# Changing a nanobody against a response regulatory domain

The target was a response regulatory domain-containing protein from Alphaproteobacteria.

Target sequence: MVSRLLPMRPHRARIVLVEDNDAVRQSLTILLRTRGYAVEQYRHGIELLNNRVLPEADCLLIDYKMPLINGIELLDRLRKNGFTIPALLITGVVSTTLTARALSCGFVQVIEKPDLDASLIEHIERLVESAGK

Starting nanobody, with both chains numbered sequentially: QVQLQESGGGLVQAGGSLRLSCAASGITISKNDMAWYRQTPGKQRERIAIILSNGNTNYVDSVKGRFTISRDDAKNTMYLQMNSLIPEDTAVYYCNLREANPYRARRFWGRGTQVTVSS

Co-folded model of the target and the binder:
């Protein structure tokens, strides 16, 4: 009971994660939260686009292959709505064509799903700067 | 060096109005996202209003229709007009700037200004 009355500790940064696969989404959420990030999860890109309250986010982590709207199209629509937060694309299969498209759309980096642990955390840390010292 | 400074807080009777200001230096507010947060004791800071670099605004339901976020680009200053205040609006109000940059995430905070609404 007492622990529920204490204020939550500040997070390192806030991550919006868009990933339709339940197991991957849970695994990524646990990884990120263990590293001190707040994670707001979305199963579908349309869900994020229709959100009445804009999410608080310092970094977007977006899966490429999703039903209805892929991750590249999702970022394009978010940018057109004025949402300019850094974004990382995650994918099960990397190609030079996909990477070029993602970078030209404004993704900072494309991360292959088997390499998510170390590579993902390194990229997020580089993207996120604390204004306070 | 980026600095944000809030002003305009104080004690006000329920039903009254206040206008908060956030003057920025070291960064151009019109190119970035600006927001007002508030914090009551024992709770996390909550964003209540945001104005994006393109001018679009968004509010949480509890303040929608009563509060208006705006900015004066020539003065590099953001405002929060707070009308029909209720005691539940009592909080420390913080100015926040989020850099609108697709390659890095930086945030800057003001020191906060106290708003107290008495019944």
């Amino acid at each position: 009971m007492v622990s529920r009355l204490l204020p939550m500790r500040p997070h390192r940064a806030r991550i919006v994660l868009v990933e339709d696969n339940d197991a991957v989404r849970q695994s990524l959420t646990i990884l990120l939260r263990t590293r001190g990030y707040a994670v707001e999860q979305y199963r579908h890109g349309i869900e994020l686009l229709n959100n009445r309250v804009l999410p608080e986010a310092d970094c977007l982590l977006i899966d490429y292959k999703m039903p209805l709207i892929n991750g590249i199209e999702l970022l394009d629509r978010l940018r057109k709505n004025g949402f300019t937060i850094p974004a990382l694309l995650i994918t099960g299969v990397v190609s030079t064509t996909l990477t070029a498209r993602a970078l030209s759309c404004g993704f900072v980096q494309v991360i292959e799903k088997p390499d998510l642990d170390a590579s993902l955390i390194e990229h997020i840390e580089r993207l996120v700067e604390s204004a306070g010292k | 060096q980026v600095q944000l400074q809030e002003s305009g807080g104080g004690l006000v009777q329920a039903g009254g109005s206040l206008r908060l200001s956030c003057a920025a230096s070291g960064i151009t507010i019109s190119k970035n996202d600006m927001a007002w947060y508030r914090q009551t004791p024992g709770k996390q800071r909550e964003r209540i209003a945001i104005i994006l670099s393109n001018g679009n605004t968004n509010y949480v339901d509890s303040v929608k229709g009563r509060f208006t976020i705006s900015r004066d680009d020539a003065k590099n200053t953001m405002y929060l007009q707070m009308n029909s205040l209720i005691p539940e609006d009592t909080a420390v109000y913080y100015c926040n700037l989020r850099e609108a940059n697709p390659y890095r995430a930086r945030r800057f905070w003001g020191r906060g200004t106290q708003v107290t609404v008495s019944s």

Nothing here was measured: every structure and outcome came from a prediction model.

Round 1. Y103F+A105P altered CDR3. Tyr103 had grazed the target's Pro86, Val108 and Leu127, while Ala105 lay against target Asp58, Pro86 and Val128 and hydrogen-bonded to Leu127, backbone to backbone. Predicted affinity was much lower, so the starting design remained the template. No reliable binding mode emerged. Proline lacks a backbone NH and may have disrupted the pairing, though the lost tyrosine hydroxyl could also have mattered.

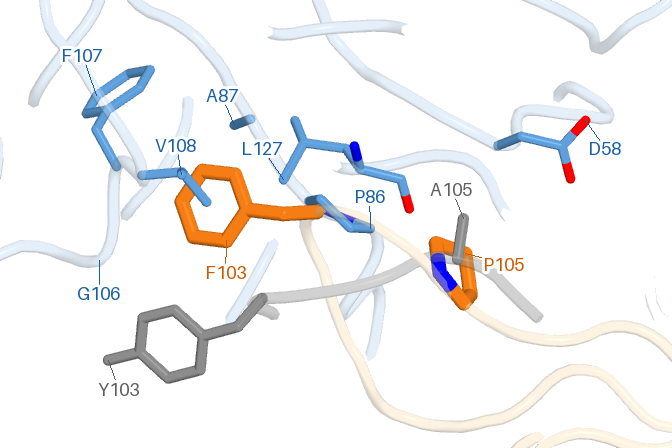
Y103F+A105P overlaid on the template's pose near target Asp58, Pro86, Val108 and Leu127, with old side chains gray, new ones orange and target residues blue. These views use one predicted model apiece and draw its polar contacts as dashes; only those that persist from model to model count as bonds in the text.

Round 2. N58S+F108Y changed Asn58 in CDR2, which rested on the target's Leu54, and Phe108 in CDR3, which had no lasting contact. Predicted affinity was higher, and this became the template. Ser58 kept the packing and added a hydrogen bond to Leu54's backbone, while binder Arg107 gained one to the backbone of target Ala57. Tyr108 still made no lasting contact, so serine's short reach to the backbone seemed the likelier explanation.

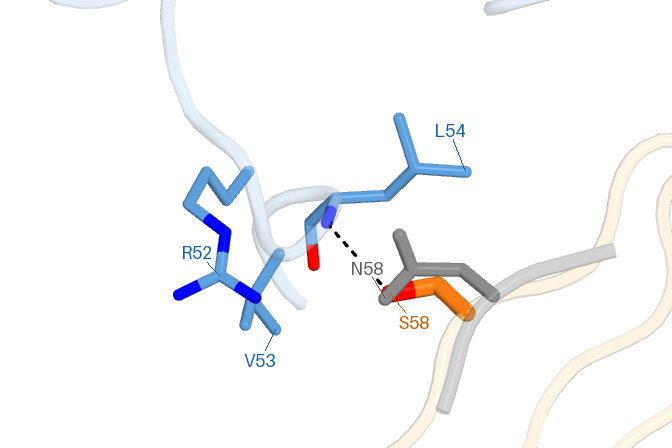
N58S beside target Arg52, Val53 and Leu54.

Round 3. D33N+R98K replaced Asp33 in CDR1, which brushed the target's Thr84, and Arg98 in CDR3, which hydrogen-bonded to Thr84 and leaned on Ile85. The template stayed, as predicted affinity was far lower. Asn33 made only faint contacts. Lys98 turned toward target Ala57 and Asp58, forming a backbone hydrogen bond and a salt bridge, while binder Arg107 lost its Ala57 bond and Ser58 its packing on target Leu54. Keeping the positive charge apparently did not preserve the surrounding arrangement.

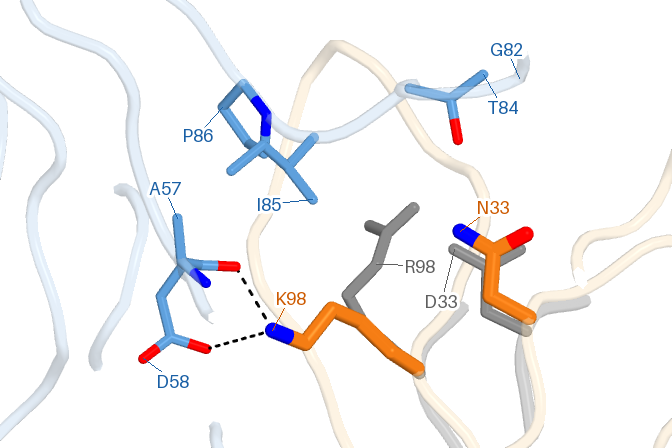
D33N+R98K near target Ala57, Asp58, Thr84 and Ile85.

Round 4. R98Y+R104Q+A105I+R106S rewrote much of CDR3. Arg98 had held the target's Thr84 and Ile85, Arg104 skimmed Pro86 and Leu127, Ala105 paired with Leu127, and Arg106 lay on Ser130 and Ala131. Predicted affinity was much lower, and the variant, which the model could not place reliably, was discarded. Stripping so much positive charge near target Asp58 may have hurt, as may isoleucine's bulk.

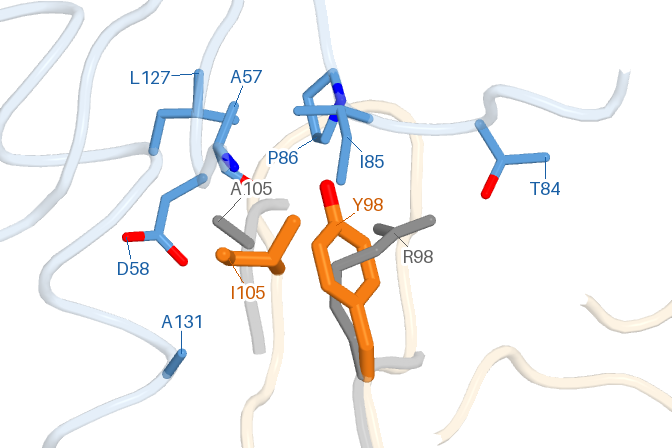
R98Y and A105I overlaid on the template's pose near target Asp58, Thr84, Ile85 and Leu127.

Round 5. I50E+S58T changed two CDR2 residues facing the target's Leu54: Ile50 touched it lightly, and Ser58 bonded to its backbone. With predicted affinity far lower, neither was kept. The complex was too uncertain to read. A charge beside a hydrophobic leucine could be costly, and threonine's extra methyl might have disturbed the hydrogen bond.

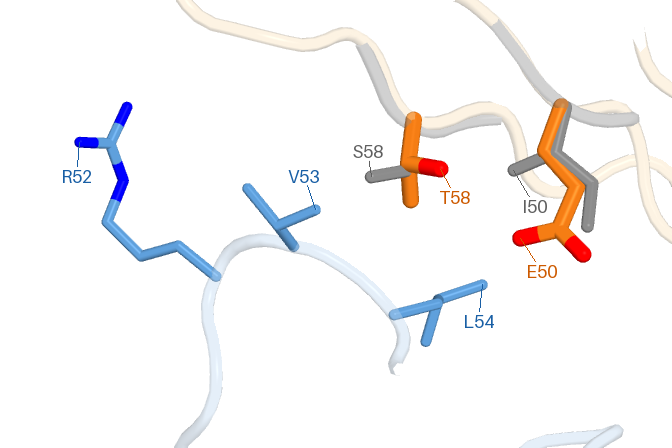
I50E+S58T overlaid on the template's pose near target Arg52, Val53 and Leu54.

Round 6. S58T+N101S+R106M again changed the serine bonded to the target's Leu54, together with CDR3's Asn101, at the edge of target Thr84 and Pro86, and Arg106, against target Ser130 and Ala131. Predicted affinity came out much lower, leaving the template in place. No dependable pose was found. Thr58 was shared with the previous round, making it a suspect.

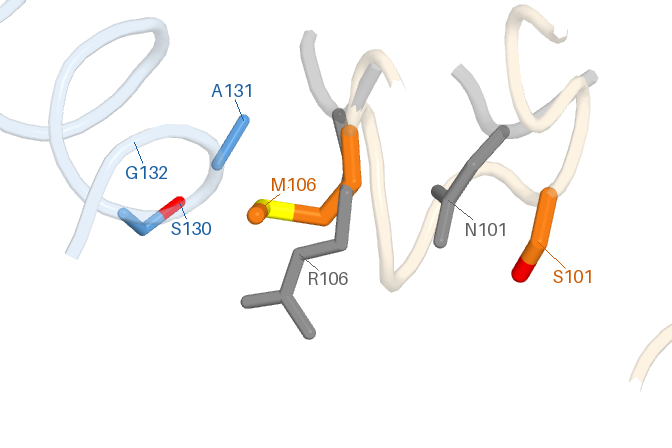
N101S and R106M overlaid on the template's pose near target Ser130, Ala131 and Gly132.

Round 7. S58T+R106N revisited the binder's contacts with target Leu54 and with Ser130 and Ala131, respectively. Predicted affinity was again far lower, and the pair was dropped. Thr58 lost the hydrogen bond and only grazed target Arg52 and Leu54, while Asn106 barely reached Ser130 and Ala131. This suggested that a hydroxyl alone was not enough at binder position 58, although threonine was never tested by itself.

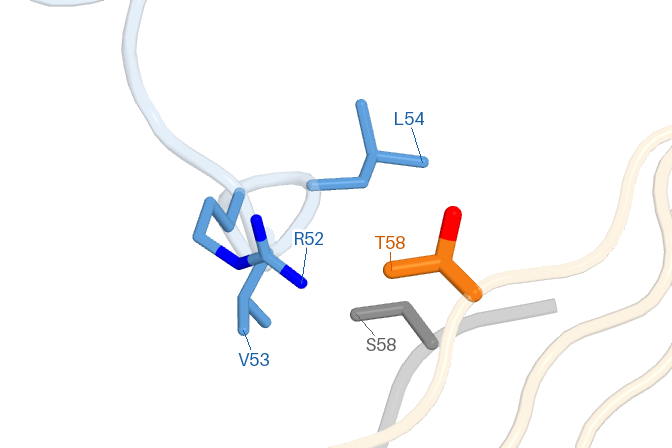
S58T beside target Arg52, Val53 and Leu54.

Round 8. A100S+N101D+P102E altered the middle of CDR3. Ala100 had rested on the target's Thr84, with Asn101 and Pro102 loosely over Thr84 and Pro86, and Pro102 also near Arg79 and Val108. The variant had much lower predicted affinity and was set aside. Its placement was unreliable. Losing proline may have loosened the loop, and acidic groups may have suited this partly nonpolar patch poorly.

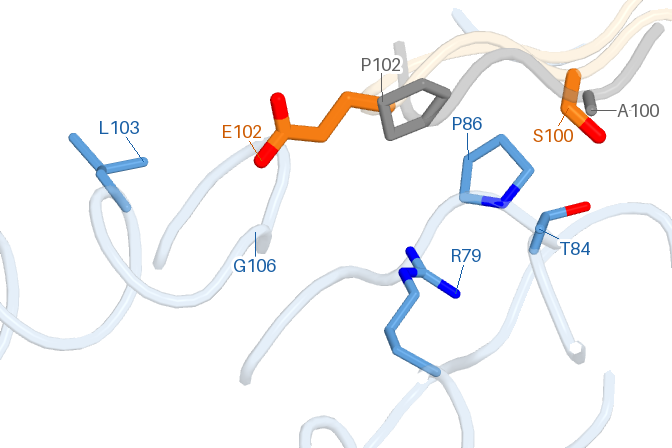
A100S and P102E overlaid on the template's pose near target Arg79, Thr84 and Pro86.

Round 9. D33E+R104K+A105T changed Asp33 and Arg104, both in slight contact with the target, and Ala105, which sat against target Asp58 and Val128 and paired with Leu127. Higher predicted affinity made this the template. Thr105 preserved the pairing and added a hydrogen bond to the backbone of target Asp58. Glu33 had no stable contact, and Lys104 only skimmed target Pro86 and Leu127. Threonine's small polar side chain was thus the most plausible contributor, though not an isolated one.

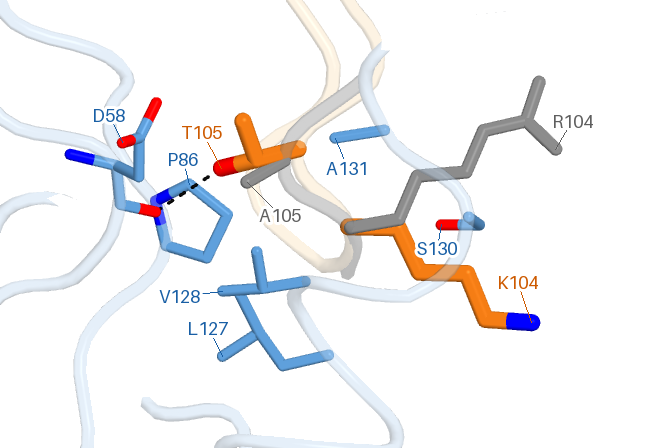
R104K and A105T near target Asp58, Pro86, Leu127 and Val128.

Round 10. L52Y+N56S+T105P replaced CDR2's Leu52 and Asn56, neither then in steady contact, and Thr105, bonded to the target's Asp58 and Leu127. Predicted affinity was far lower, so the template held. As with the earlier Pro105 variant, no credible complex formed. Proline offers neither a hydroxyl nor a backbone NH, which probably mattered here.

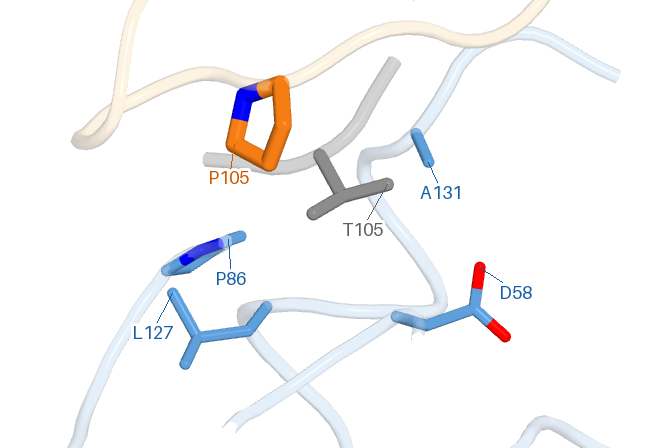
T105P near target Asp58, Pro86, Leu127 and Ala131.

Round 11. E33D+N56Q+Y59W+R106I restored Asp33 and changed CDR2's Asn56 and Tyr59 and CDR3's Arg106. Of the old residues, only Arg106 reached the target, brushing Ala131. Predicted affinity was higher, and all four changes entered the template. The new residues touched the target only lightly: Asp33 at Thr84, Gln56 at Leu54 and Asn81, Trp59 at Val53, and Ile106 at Glu129. However, binder Arg107 now paired with target Ala131 through the backbone, and binder Lys104 and Thr105 engaged target Glu129. The benefit may have been indirect, through a better-seated CDR3.

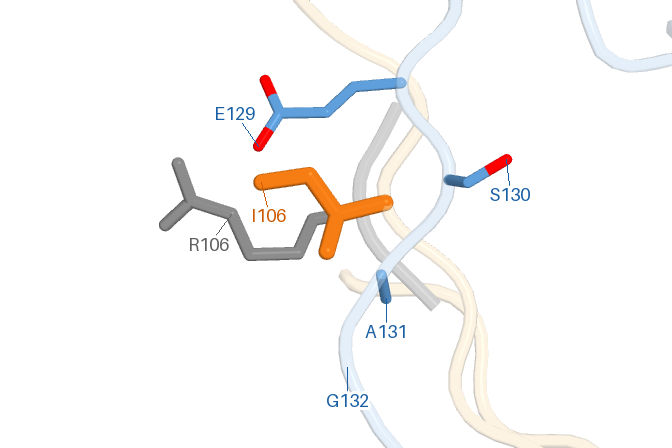
R106I beside target Glu129, Ser130, Ala131 and Gly132.

Round 12. S58N+N101S+T105A undid two earlier changes and replaced Asn101, which lay lightly on the target's Thr84 and Pro86. Ser58 had bonded to target Leu54, and Thr105 to target Asp58, Leu127 and Glu129. Much lower predicted affinity left the template unchanged. Asn58 merely rested on target Val53, Ala105 kept its packing but only the Leu127 bond, and Ser101 remained peripheral. Binder Tyr103 also left target Val108. The result was consistent with the two hydroxyls helping to anchor the loops.

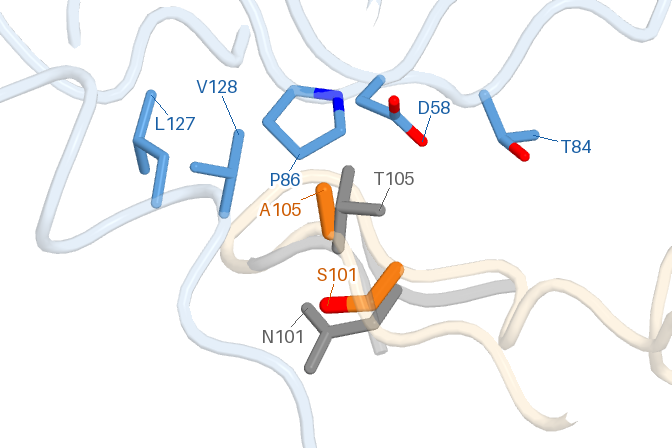
N101S and T105A near target Asp58, Thr84, Pro86 and Leu127.

Round 13. Q56R+K104Q+T105L+R107L changed Gln56, loosely near the target's Leu54 and Asn81, and three CDR3 residues. Lys104 had a salt bridge to target Glu129, Arg107 had one to target Asp58, and Thr105 bonded to the backbones of both. Predicted affinity was far lower, and the changes were abandoned. The model found no trustworthy pose, plausibly because these acidic residues lost their charged partners and leucine could not replace threonine's hydroxyl.

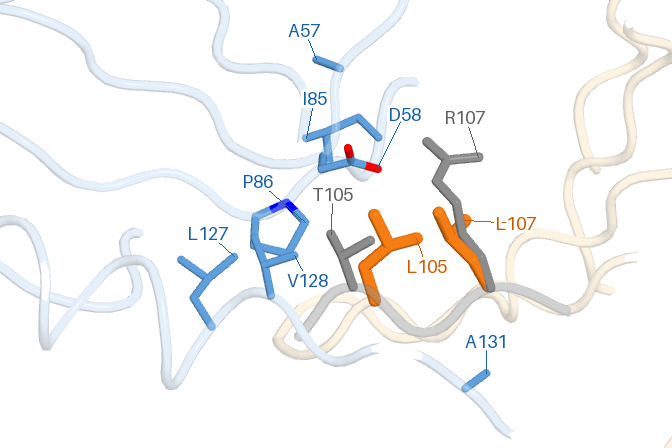
T105L and R107L overlaid on the template's pose near target Ala57, Asp58, Leu127 and Ala131.

Round 14. P102S+I106L replaced CDR3's Pro102, which skimmed the target around Arg79, Thr84 and Pro86, and Ile106, which grazed target Glu129. Predicted affinity was much lower, and the template was retained. No convincing complex resulted. Such light contacts did not explain the loss, though proline may have been holding the loop's shape.

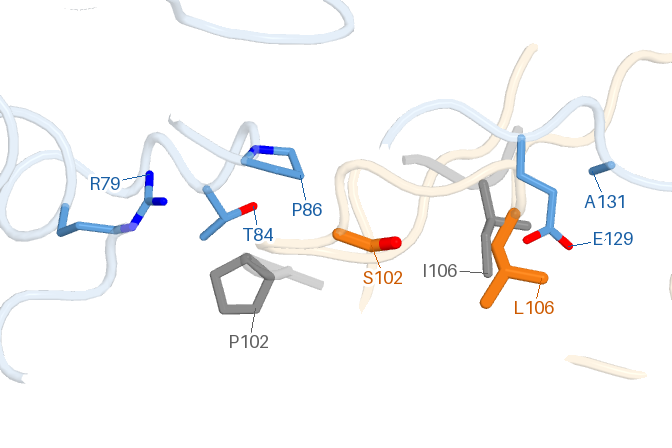
P102S+I106L overlaid on the template's pose near target Arg79, Thr84, Pro86 and Glu129.

Round 15. L52G+Y103H+R107L+Y108K changed Leu52, Tyr103 and Tyr108, now resting on the target's Leu54, Val108 and Ala131 respectively, and Arg107, bonded to target Ala57, Asp58 and Ala131. This combination gave far lower predicted affinity and was not kept. Its pose was unresolved. Hydrophobic packing and a salt bridge were at stake together, so no single cause stood out.

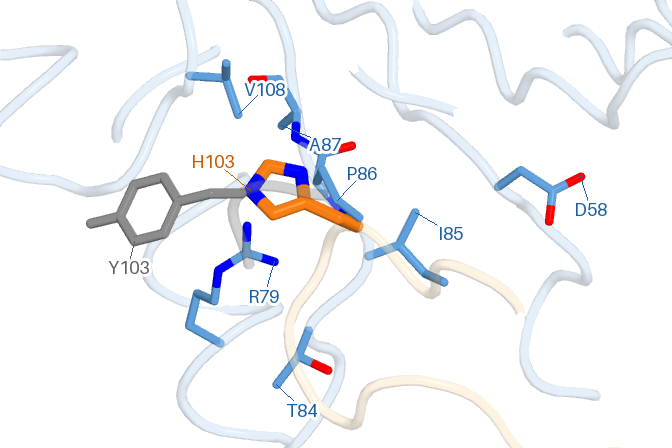
Y103H overlaid on the template's pose near target Thr84, Pro86 and Val108.

Round 16. L52T+R98E+Y108F altered the binder's contacts with target Leu54, with Thr84 and Ile85, and with Ala131, respectively. Predicted affinity was much lower, and the template stood. The binder could not be positioned with certainty. Charge reversal near target Asp58 was a reasonable suspect, although round 3 had suggested that arginine's shape mattered too.

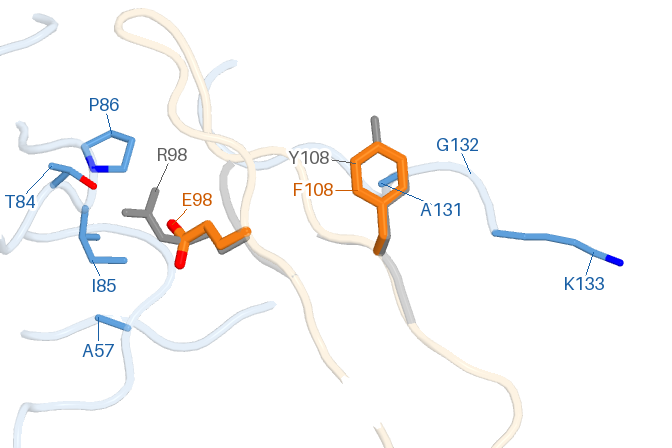
R98E and Y108F overlaid on the template's pose near target Ala57, Thr84, Ile85 and Ala131.

The best design was the template from round 11, carrying N56Q+N58S+Y59W+R104K+A105T+R106I+F108Y. Its predicted affinity was much higher than the starting design's, and its interface was confidently modelled.

Final sequence: QVQLQESGGGLVQAGGSLRLSCAASGITISKNDMAWYRQTPGKQRERIAIILSNGQTSWVDSVKGRFTISRDDAKNTMYLQMNSLIPEDTAVYYCNLREANPYKTIRYWGRGTQVTVSS

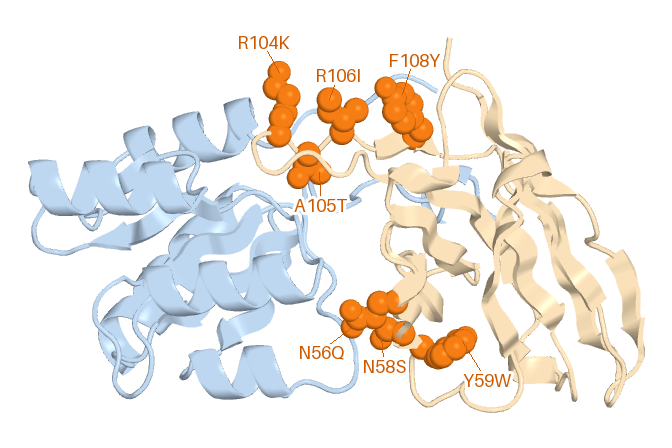
The final complex, with the target pale blue, the binder pale orange and side chains differing from the start as orange spheres.

For this target, the predictions favored small hydroxyl side chains that reach exposed backbone: binder Ser58 at target Leu54, and Thr105 at target Asp58, with its own backbone free to pair with Leu127 and Glu129. They favored positive charges on binder Lys104 and Arg107, facing target Glu129 and Asp58, and arginine at 98 against target Thr84 and Ile85. Binder Leu52, Tyr103 and Tyr108 supplied hydrophobic packing. In the unvaried framework, Tyr37 and Arg47 held target Glu56, Gln44 met Arg9 and His11, and Asp61 paired with target Arg52, although binder Lys64 put a like charge nearby.

The predictions argued against proline or large hydrophobic residues at binder position 105, threonine at 58, and replacing Arg98, Pro102 or Arg107. Because changes always came in groups, each of these preferences remained an inference.